# Design review: a minibinder for a DUF3284 protein

The target is a DUF3284 domain-containing protein from Lacticaseibacillus.

Target sequence: MKITMNLPVEPAIFFKQLQLSALADIRTHTGREPLPGSLRGFSYAKKWPNGRQARLQITDMEPNKVYAYTLATPQDDFRVSYRLVPLASGKSRLEYEESLVAKTVRGTANNRVSGILMGWFRKRRFKKMVLKMCQS

Starting binder: DDDDDFEDFVDEFLDFLFYGPGGLSDKIPYLSLDDFDDYLDFGKLFEKFLKKQGYSDKQVKYFKKKFYKELTKQKKIYLEYKRRQKQ

This is the structural model for those sequences.
């Protein structure tokens, strides 16, 4: 999934929210509070409420420009990237990319249509959540 | 069998929906109650989709049970987070 959005805030404002979100997630899953400048390469396990596990690794943390991570589950390897480009008048362009590599075969009827519904919902949710993160 | 494959599909679908990037569990500090309404509406939409595709009542019930259980869990986590932020 690739999404490009114009944001009503400069890169630093949105990047701060990405950083705060990353720090909150680290605290929730590890109890640790690393310094923001030491997050590149930081890796941790996530235990979800249903007992499933994932491993998150922060792959890039370039101030006001890039936040990227990988998320490895038993079924999938997932890559996420946020890239910010400044625009005029204190605005920015967000370039969001996510990709998925399945580790296991899943074959059932209607996977194609269910994936369309999931993709539509996730895209709508992403745009709404980004705008909420821009609120300050 | 078909039921086992369907239940695995639902479990993986819901795991990605709730716990994957941009899911409810990923962005707790930025949520509001309308975000849970969005998920509720999607659950109803997906239930109708499963019925139209000819899935059995048992299969649809499995989806409903798992979906609403997870949504309830996520809402409780959110409400607890908000309660602690008001100290």
């Amino acid at each position: 999934m690739k999404i490009t959005m114009n944001l009503p805030v400069e890169p630093a404002i949105f990047f701060k929210q990405l950083q705060l979100s990353a720090l909150a997630d680290i605290r929730t899953h590890t109890g640790r509070e690393p310094l923001p400048g030491s997050l590149r390469g930081f890796s941790y396990a996530k235990k979800w409420p249903n007992g499933r596990q994932a491993r998150l690794q922060i792959t890039d943390m370039e101030p006001n420009k890039v936040y990227a991570y990988t998320l490895a589950t038993p079924q999938d390897d997932f890559r996420v990237s946020y890239r910010l480009v400044p625009l005029a008048s204190g605005k920015s362009r967000l370039e969001y990319e996510e990709s998925l590599v399945a580790k296991t075969v899943r074959g059932t009827a209607n996977n194609r249509v269910s994936g369309i519904l999931m993709g539509w919902f996730r895209k709508r949710r992403f745009k709404k959540m980004v705008l909420k993160m821009c609120q300050s | 069998d078909d039921d086992d494959d369907f239940e695995d599909f639902v479990d993986e679908f819901l795991d990605f929906l709730f716990y994957g990037p941009g899911g409810l569990s990923d962005k707790i500090p930025y949520l509001s109650l309308d975000d849970f309404d969005d998920y509720l509406d999607f659950g109803k939409l997906f239930e109708k989709f499963l019925k139209k595709q000819g899935y059995s009542d048992k299969q649809v019930k499995y989806f409903k049970k798992k979906f609403y259980k997870e949504l309830t869990k996520q809402k409780k986590i959110y409400l607890e987070y908000k309660r602690r932020q008001k100290q």

Nothing here has been tested at the bench, so all structures and effects on binding are computed predictions.

## Around the binder's third helix

The first trial makes the replacement Leu45Ile in the starting binder, which serves as the template. Predicted affinity is essentially unchanged. Leu45, in the third helix, only grazes the target's Trp120, while isoleucine packs against it. The closer fit brings no clear advantage, and the template stays.

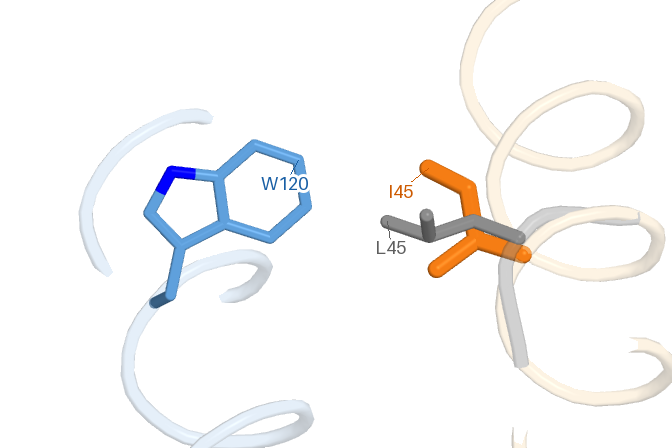
Leu45Ile beside the target's Trp120, with the old side chain gray, the new one orange and target residues blue. Here and below, any dashes link polar atoms that lie close in one sampled model; the text goes by what most predictions agree on, which may be fewer bonds.

Ser32Thr, in the loop leading into that helix, has a neutral predicted effect and is not kept. Both side chains carry a hydroxyl, and both hydrogen-bond to the target's Lys132. Threonine's extra methyl group seems to matter little.

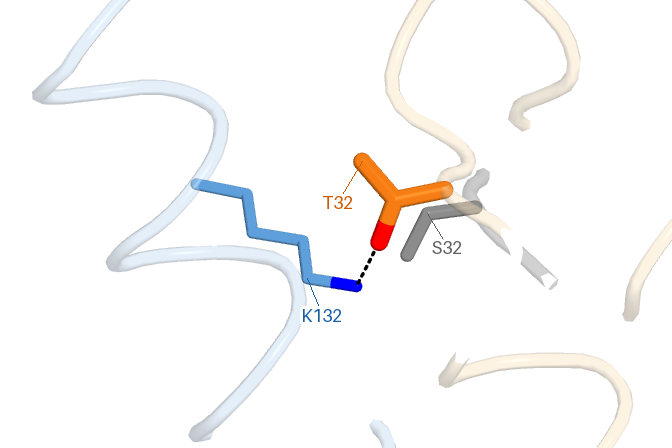
Ser32Thr with the target's Lys132.

## The first helix and the loops

Pro21Trp with Asp35Gln gives a large predicted loss. Pro21, in the loop after the first helix, nestles against the target's Leu71, Phe78 and Val80, and its backbone hydrogen-bonds to Arg122. Tryptophan keeps that bond but leaves Val80, spreading toward the target's Arg52, Asp76 and Leu100 as the binder shifts. In the third helix, Gln35 gives up aspartate's salt bridges to the target's Arg125 and Lys132 for a bond to the Arg125 backbone and contact with Met129. Either the added bulk or the missing charge could be responsible.

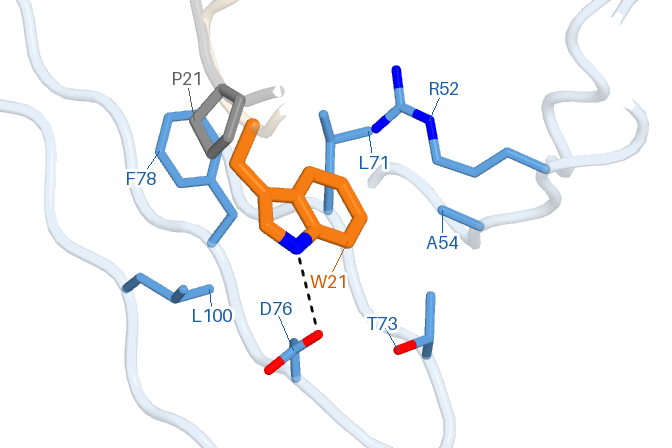
Pro21Trp among target residues including Arg52, Leu71, Asp76 and Phe78, with the old binder laid onto the new pose.

With Tyr19Lys and Tyr30Arg, predicted affinity falls steeply. Tyr19, in the first helix, lies against the target's Trp48 and Pro49, whereas lysine moves to Asn50 and the like-charged Arg52. Loop residue 30 still reaches the target's Met133 and the Gln17 backbone as arginine, but loses its bond to the Gln17 side chain. The binder shifts, and the trial cannot separate the costs of the two lost rings.

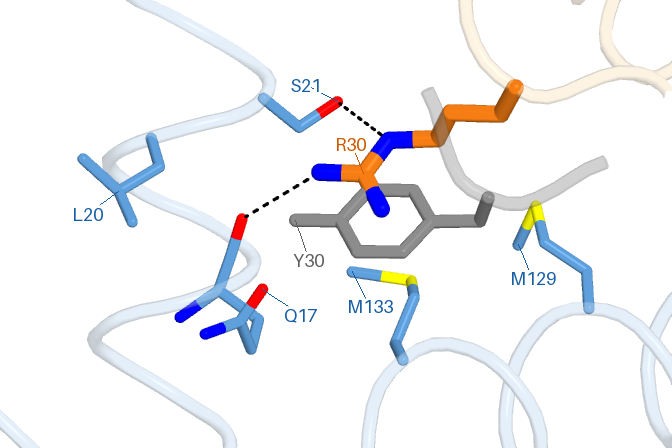
Tyr30Arg near the target's Gln17, Ser21, Met129 and Met133.

Tyr19Ser with Gln53Leu makes a poorer predicted binder. Serine is too short to cover the target's Trp48 and Pro49, and the binder again moves, breaking the hydrogen bond from its Asp15 to the target's Asn50. Position 53, in the third helix, goes from no stable contact to brushing the target's Asn111. Losing tyrosine seems the likelier cause, though it is not isolated.

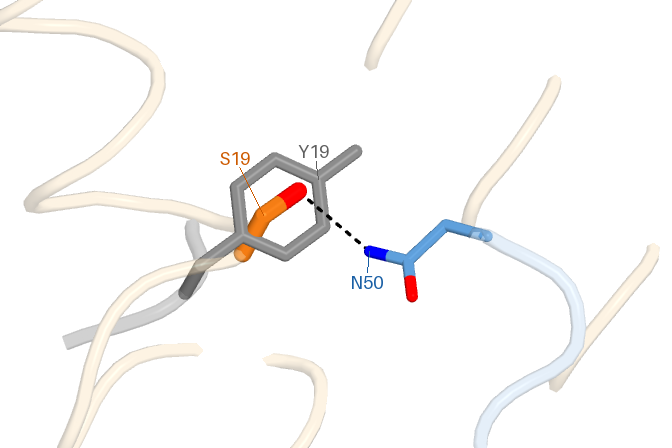
Tyr19Ser near the target's Asn50, with the old binder laid onto the new pose.

Phe9Trp leaves predicted affinity about level. In the first helix, Phe9 rests on the target's Ser114, and tryptophan extends that contact to Ala109 and Asn110. These small or polar neighbours may offer a larger ring little reward. The starting binder remains the template.

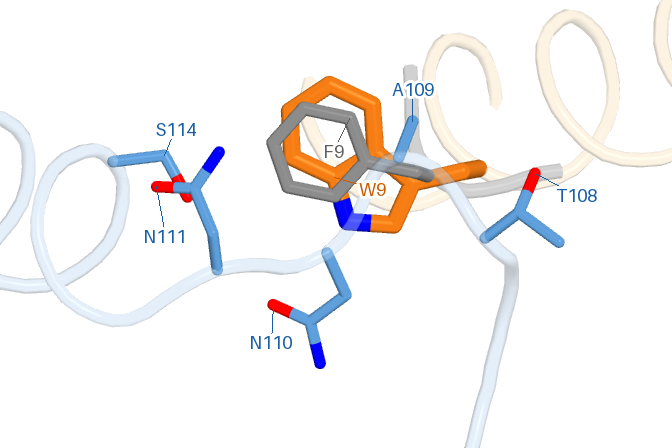
Phe9Trp beside the target's Ala109, Asn110 and Ser114.

## The second helix and its neighbours

Lys27Gln, in the second helix, yields a predicted gain. Lysine lies along the target's Met129 and Met133, while glutamine keeps the Met129 contact and hydrogen-bonds to Arg125. This face of the target is rich in arginine and lysine, so a neutral amide that can accept a hydrogen bond plausibly suits it better than another positive charge. The binder's Ser32 loses its bond to the target's Lys132, apparently at an affordable cost. This design becomes the template.

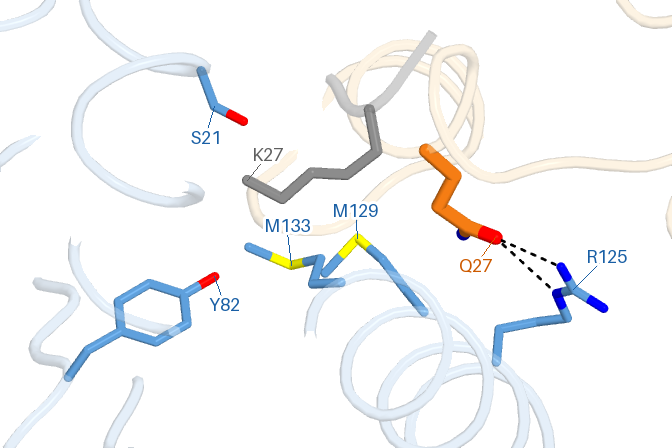
Lys27Gln with the target's Arg125, Met129 and Met133.

The predicted effect of Phe9Leu with Pro21Glu is strongly negative. In this template Phe9 touches the target's Asn110, and Pro21 still occupies the patch of Leu71, Phe78 and Val80. The variant has no reliable placement, so its contacts cannot be read. A carboxylate would be costly to bury in that nonpolar patch, but the smaller residue 9 may also contribute.

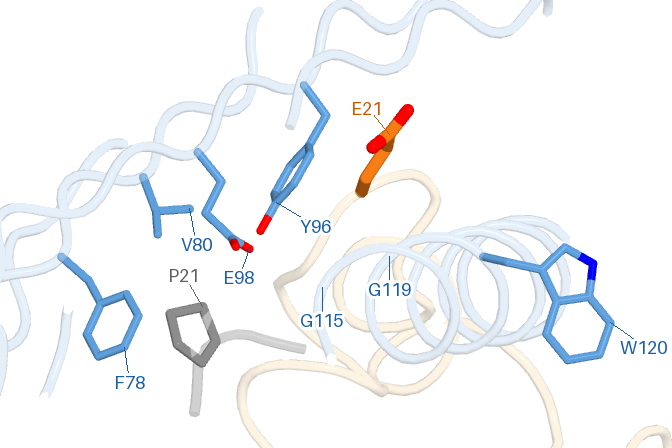
Pro21Glu near the target's Phe78, Val80, Tyr96 and Glu98, with the variant laid onto the earlier design's pose.

Phe9Lys with Tyr39Gln also produces a much poorer predicted binder. Lysine scarcely reaches the target's Asn110. In the third helix, Tyr39 packs against the target's Phe121 and Arg125, and glutamine still touches the former while hydrogen-bonding to the latter. The binder's Leu17 also loses contact with the target's Met118. New polar contacts apparently cannot repay the nonpolar packing lost across the pair.

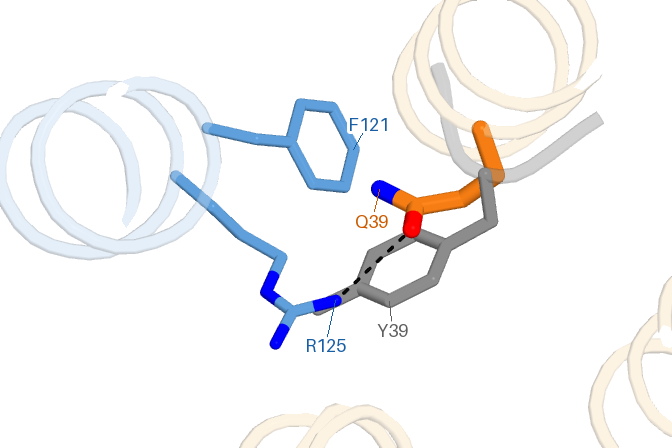
Tyr39Gln with the target's Phe121 and Arg125.

Predicted affinity falls with Asp26Ala. This second-helix aspartate sits near the target's Asp25, so removing it should relieve repulsion, and alanine merely brushes the target's Ser21. The contacts at this position do not explain the loss. A nearby like charge is evidently not enough to mark a residue as dispensable.

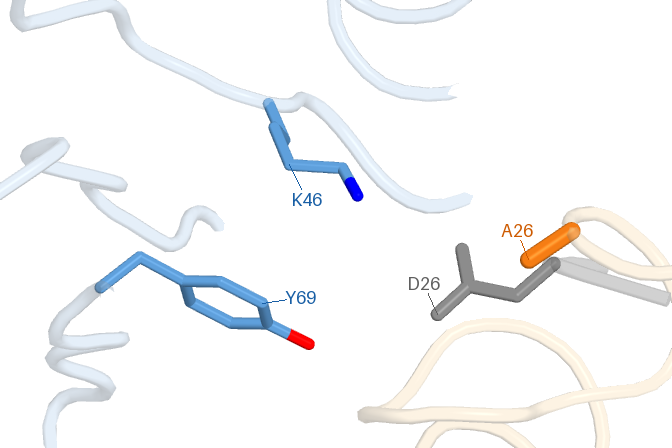
Asp26Ala near the target's Lys46 and Tyr69.

## The loops and their flanking tyrosines

Gly20Phe with Tyr39Glu brings a large predicted loss, and the variant cannot be placed with confidence. Gly20 has no lasting target contact, but it adjoins Pro21, and a bulky residue could crowd or reshape the loop. Glutamate at 39 might pair with the target's Arg125, yet it offers Phe121 no ring to pack against. Both explanations remain conjecture.

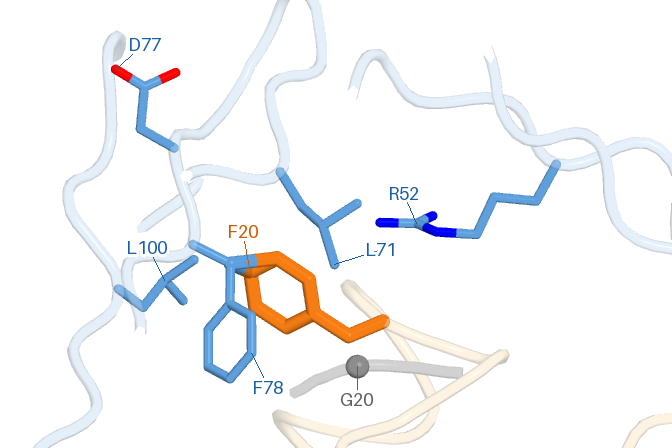
Gly20Phe near the target's Arg52, Leu71, Phe78 and Leu100.

Tyr30Arg, now tried alone, has a negative predicted effect. Like tyrosine in this template, arginine hydrogen-bonds to the target's Gln17 and Ser21 and touches Met133. However, packing against the target's Lys132 gives way to a backbone hydrogen bond. With the polar contacts preserved, the loss suggests that the flat ring matters, or that positive charge is unwelcome beside Lys132.

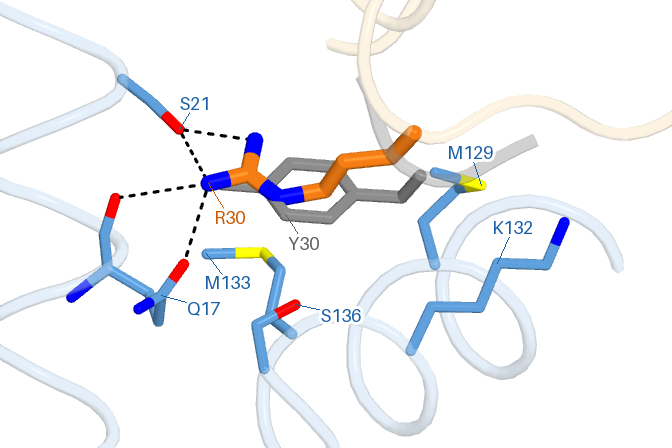
Tyr30Arg among the target's Gln17, Ser21, Lys132 and Met133.

Under Tyr19Glu and Tyr39Asp, predicted affinity drops sharply and no dependable pose emerges. The pair removes the ring covering the target's Trp48, Pro49 and Asn50 along with the ring against Phe121 and Arg125. Although basic target residues lie near both sites, acids seem unable to stand in for both tyrosines.

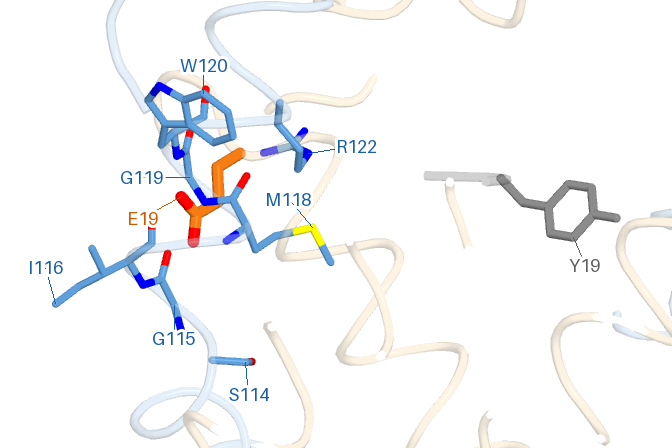
Tyr19Glu near the target's Met118, Trp120 and Arg122, with the variant laid onto the earlier design's pose.

Pro21Lys on its own is a poorer predicted binder. Lysine preserves the packing on the target's Leu71, Phe78 and Val80 and the backbone bond to Arg122, and even adds hydrogen bonds to Tyr69 and Tyr96. The cost may lie in burying a charge or in loosening a loop that proline holds rigid. A preference for a compact, rigid residue would also fit the tryptophan and glutamate trials. The Lys27Gln design remains the template.

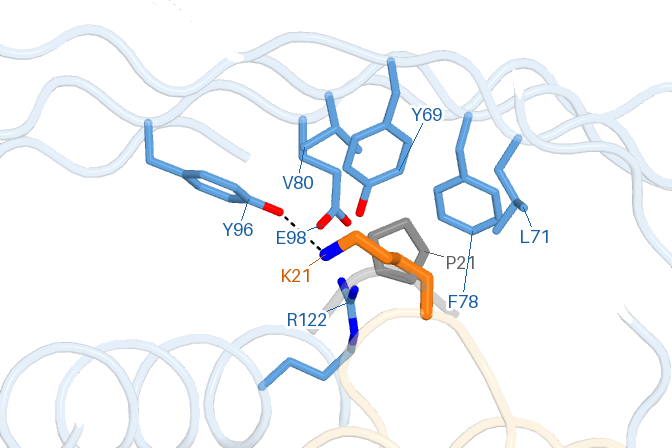
Pro21Lys among the target's Tyr69, Leu71, Phe78, Val80 and Tyr96.

## The first helix and the target's Pro49 loop

Phe16Leu with Lys73Arg makes a better predicted binder. In the first helix, leucine meets the same target residues as phenylalanine: Phe78, Met118 and Arg122. In the fourth helix, Lys73 only skims the target's Pro49 and Asn50, whereas arginine packs on Pro49 and hydrogen-bonds to its backbone. Elsewhere, the binder's Asp26 gains a salt bridge to the target's Lys46. Leucine may fit more comfortably, or arginine may secure the edge of the interface, but neither is tested alone. Both are carried into the new template.

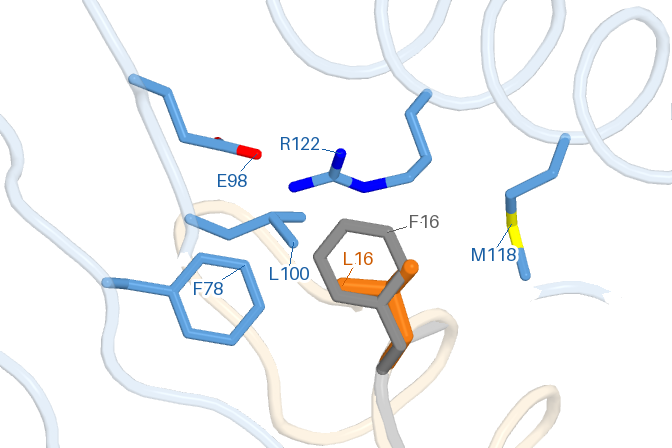
Phe16Leu with the target's Phe78, Met118 and Arg122.

Asp5Gln with Gln53His makes no appreciable predicted difference and is set aside. Position 5, in the first helix, stays clear of the target with either residue, and His53 only edges toward the target's Val113. Both positions appear peripheral.

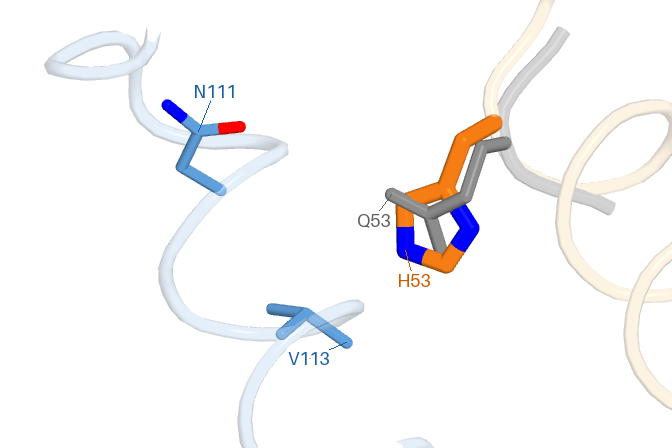
Gln53His near the target's Asn111 and Val113.

Asp15Phe with Asp35His results in a heavy predicted loss. Asp15 hydrogen-bonds to the target's Asn50 and Gln75 and forms a salt bridge with Arg52. Phenylalanine packs on the target's Trp48, Arg52, Thr73 and Phe78 but can make none of those polar bonds. His35 reduces the salt bridge with the target's Arg125 to a hydrogen bond. Added packing seems a poor exchange for these charge pairs, although each replacement's share is unknown.

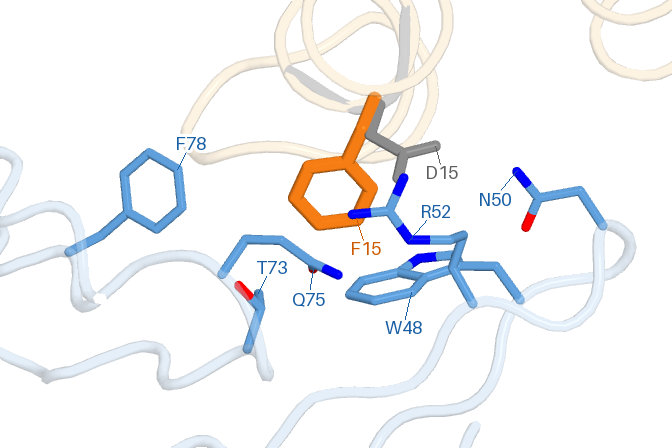
Asp15Phe among the target's Trp48, Asn50, Arg52, Gln75 and Phe78.

## The third helix against the target's Leu117

With Phe49Met and Gln53Leu, predicted affinity holds steady. Methionine covers the target's Val113, Ser114 and Leu117 as phenylalanine does, and Leu53 adds contact with Val113. This patch seems to accept a flexible nonpolar side chain in place of a ring. The template is unchanged.

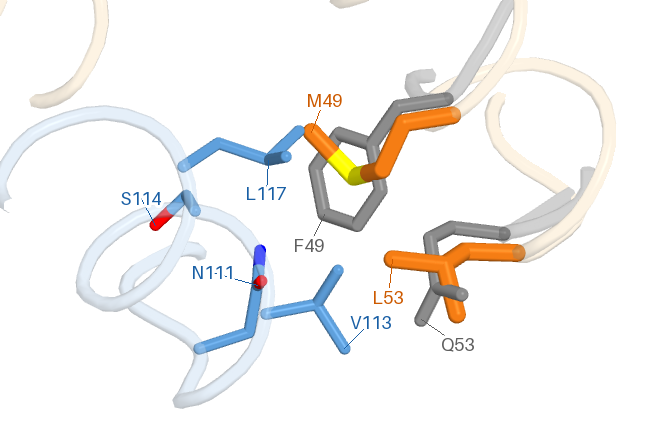
Phe49Met and Gln53Leu beside the target's Asn111, Val113, Ser114 and Leu117.

The predicted effect of Phe46Leu is negligible, and it is not adopted. Phe46 packs against the target's Ser114 and Leu117, while leucine makes only glancing contact with Leu117. The binder's neighbouring Phe42 and Phe49 may cover this surface well enough.

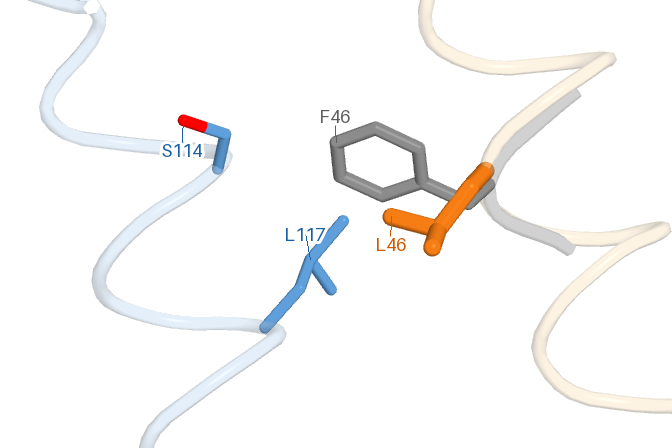
Phe46Leu with the target's Ser114 and Leu117.

## The complete interface

The best design carries Phe16Leu, Lys27Gln and Lys73Arg. It is a better predicted binder than the start, and its interface is modelled with confidence.

Final binder: DDDDDFEDFVDEFLDLLFYGPGGLSDQIPYLSLDDFDDYLDFGKLFEKFLKKQGYSDKQVKYFKKKFYKELTRQKKIYLEYKRRQKQ

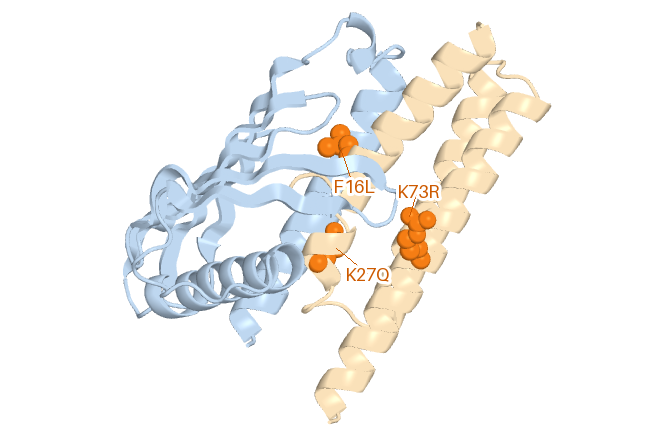
The whole final complex, with the target pale blue, the binder pale orange and side chains that differ from the start as orange spheres.

The predictions favor a nonpolar centre, with the binder's Phe13, Leu16, Leu17 and Phe42 covering the target's Phe78, Met118 and Phe121, though of these only position 16 is varied. Beside it, they favor compact Pro21 against the target's Leu71, Phe78 and Val80, and Tyr30 against Lys132 and Met133. Tyr19 on the target's Trp48 and Pro49, Tyr39 on Phe121, and Gly20 in the loop also look worth keeping, although that evidence comes from paired replacements.

Around this centre, the predictions favor acidic or neutral polar partners for the target's basic residues: Asp15 for Arg52, Asp26 for Lys46, and Gln27 and Asp35 for Arg125. The case for Asp15 and Asp35 again rests on pairs, as does that for Arg73 at the target's Pro49 backbone. Binder positions 5, 32, 45, 46, 49 and 53 tolerate the modest changes tried, and position 9 accepts a larger ring.

The changes to avoid are bulk or charge at binder position 21, positive charge at 27 or 30, removal of the interface aspartates, and trading a tyrosine's packing for polar contacts. Against this target, extra contacts alone do not reliably raise predicted affinity.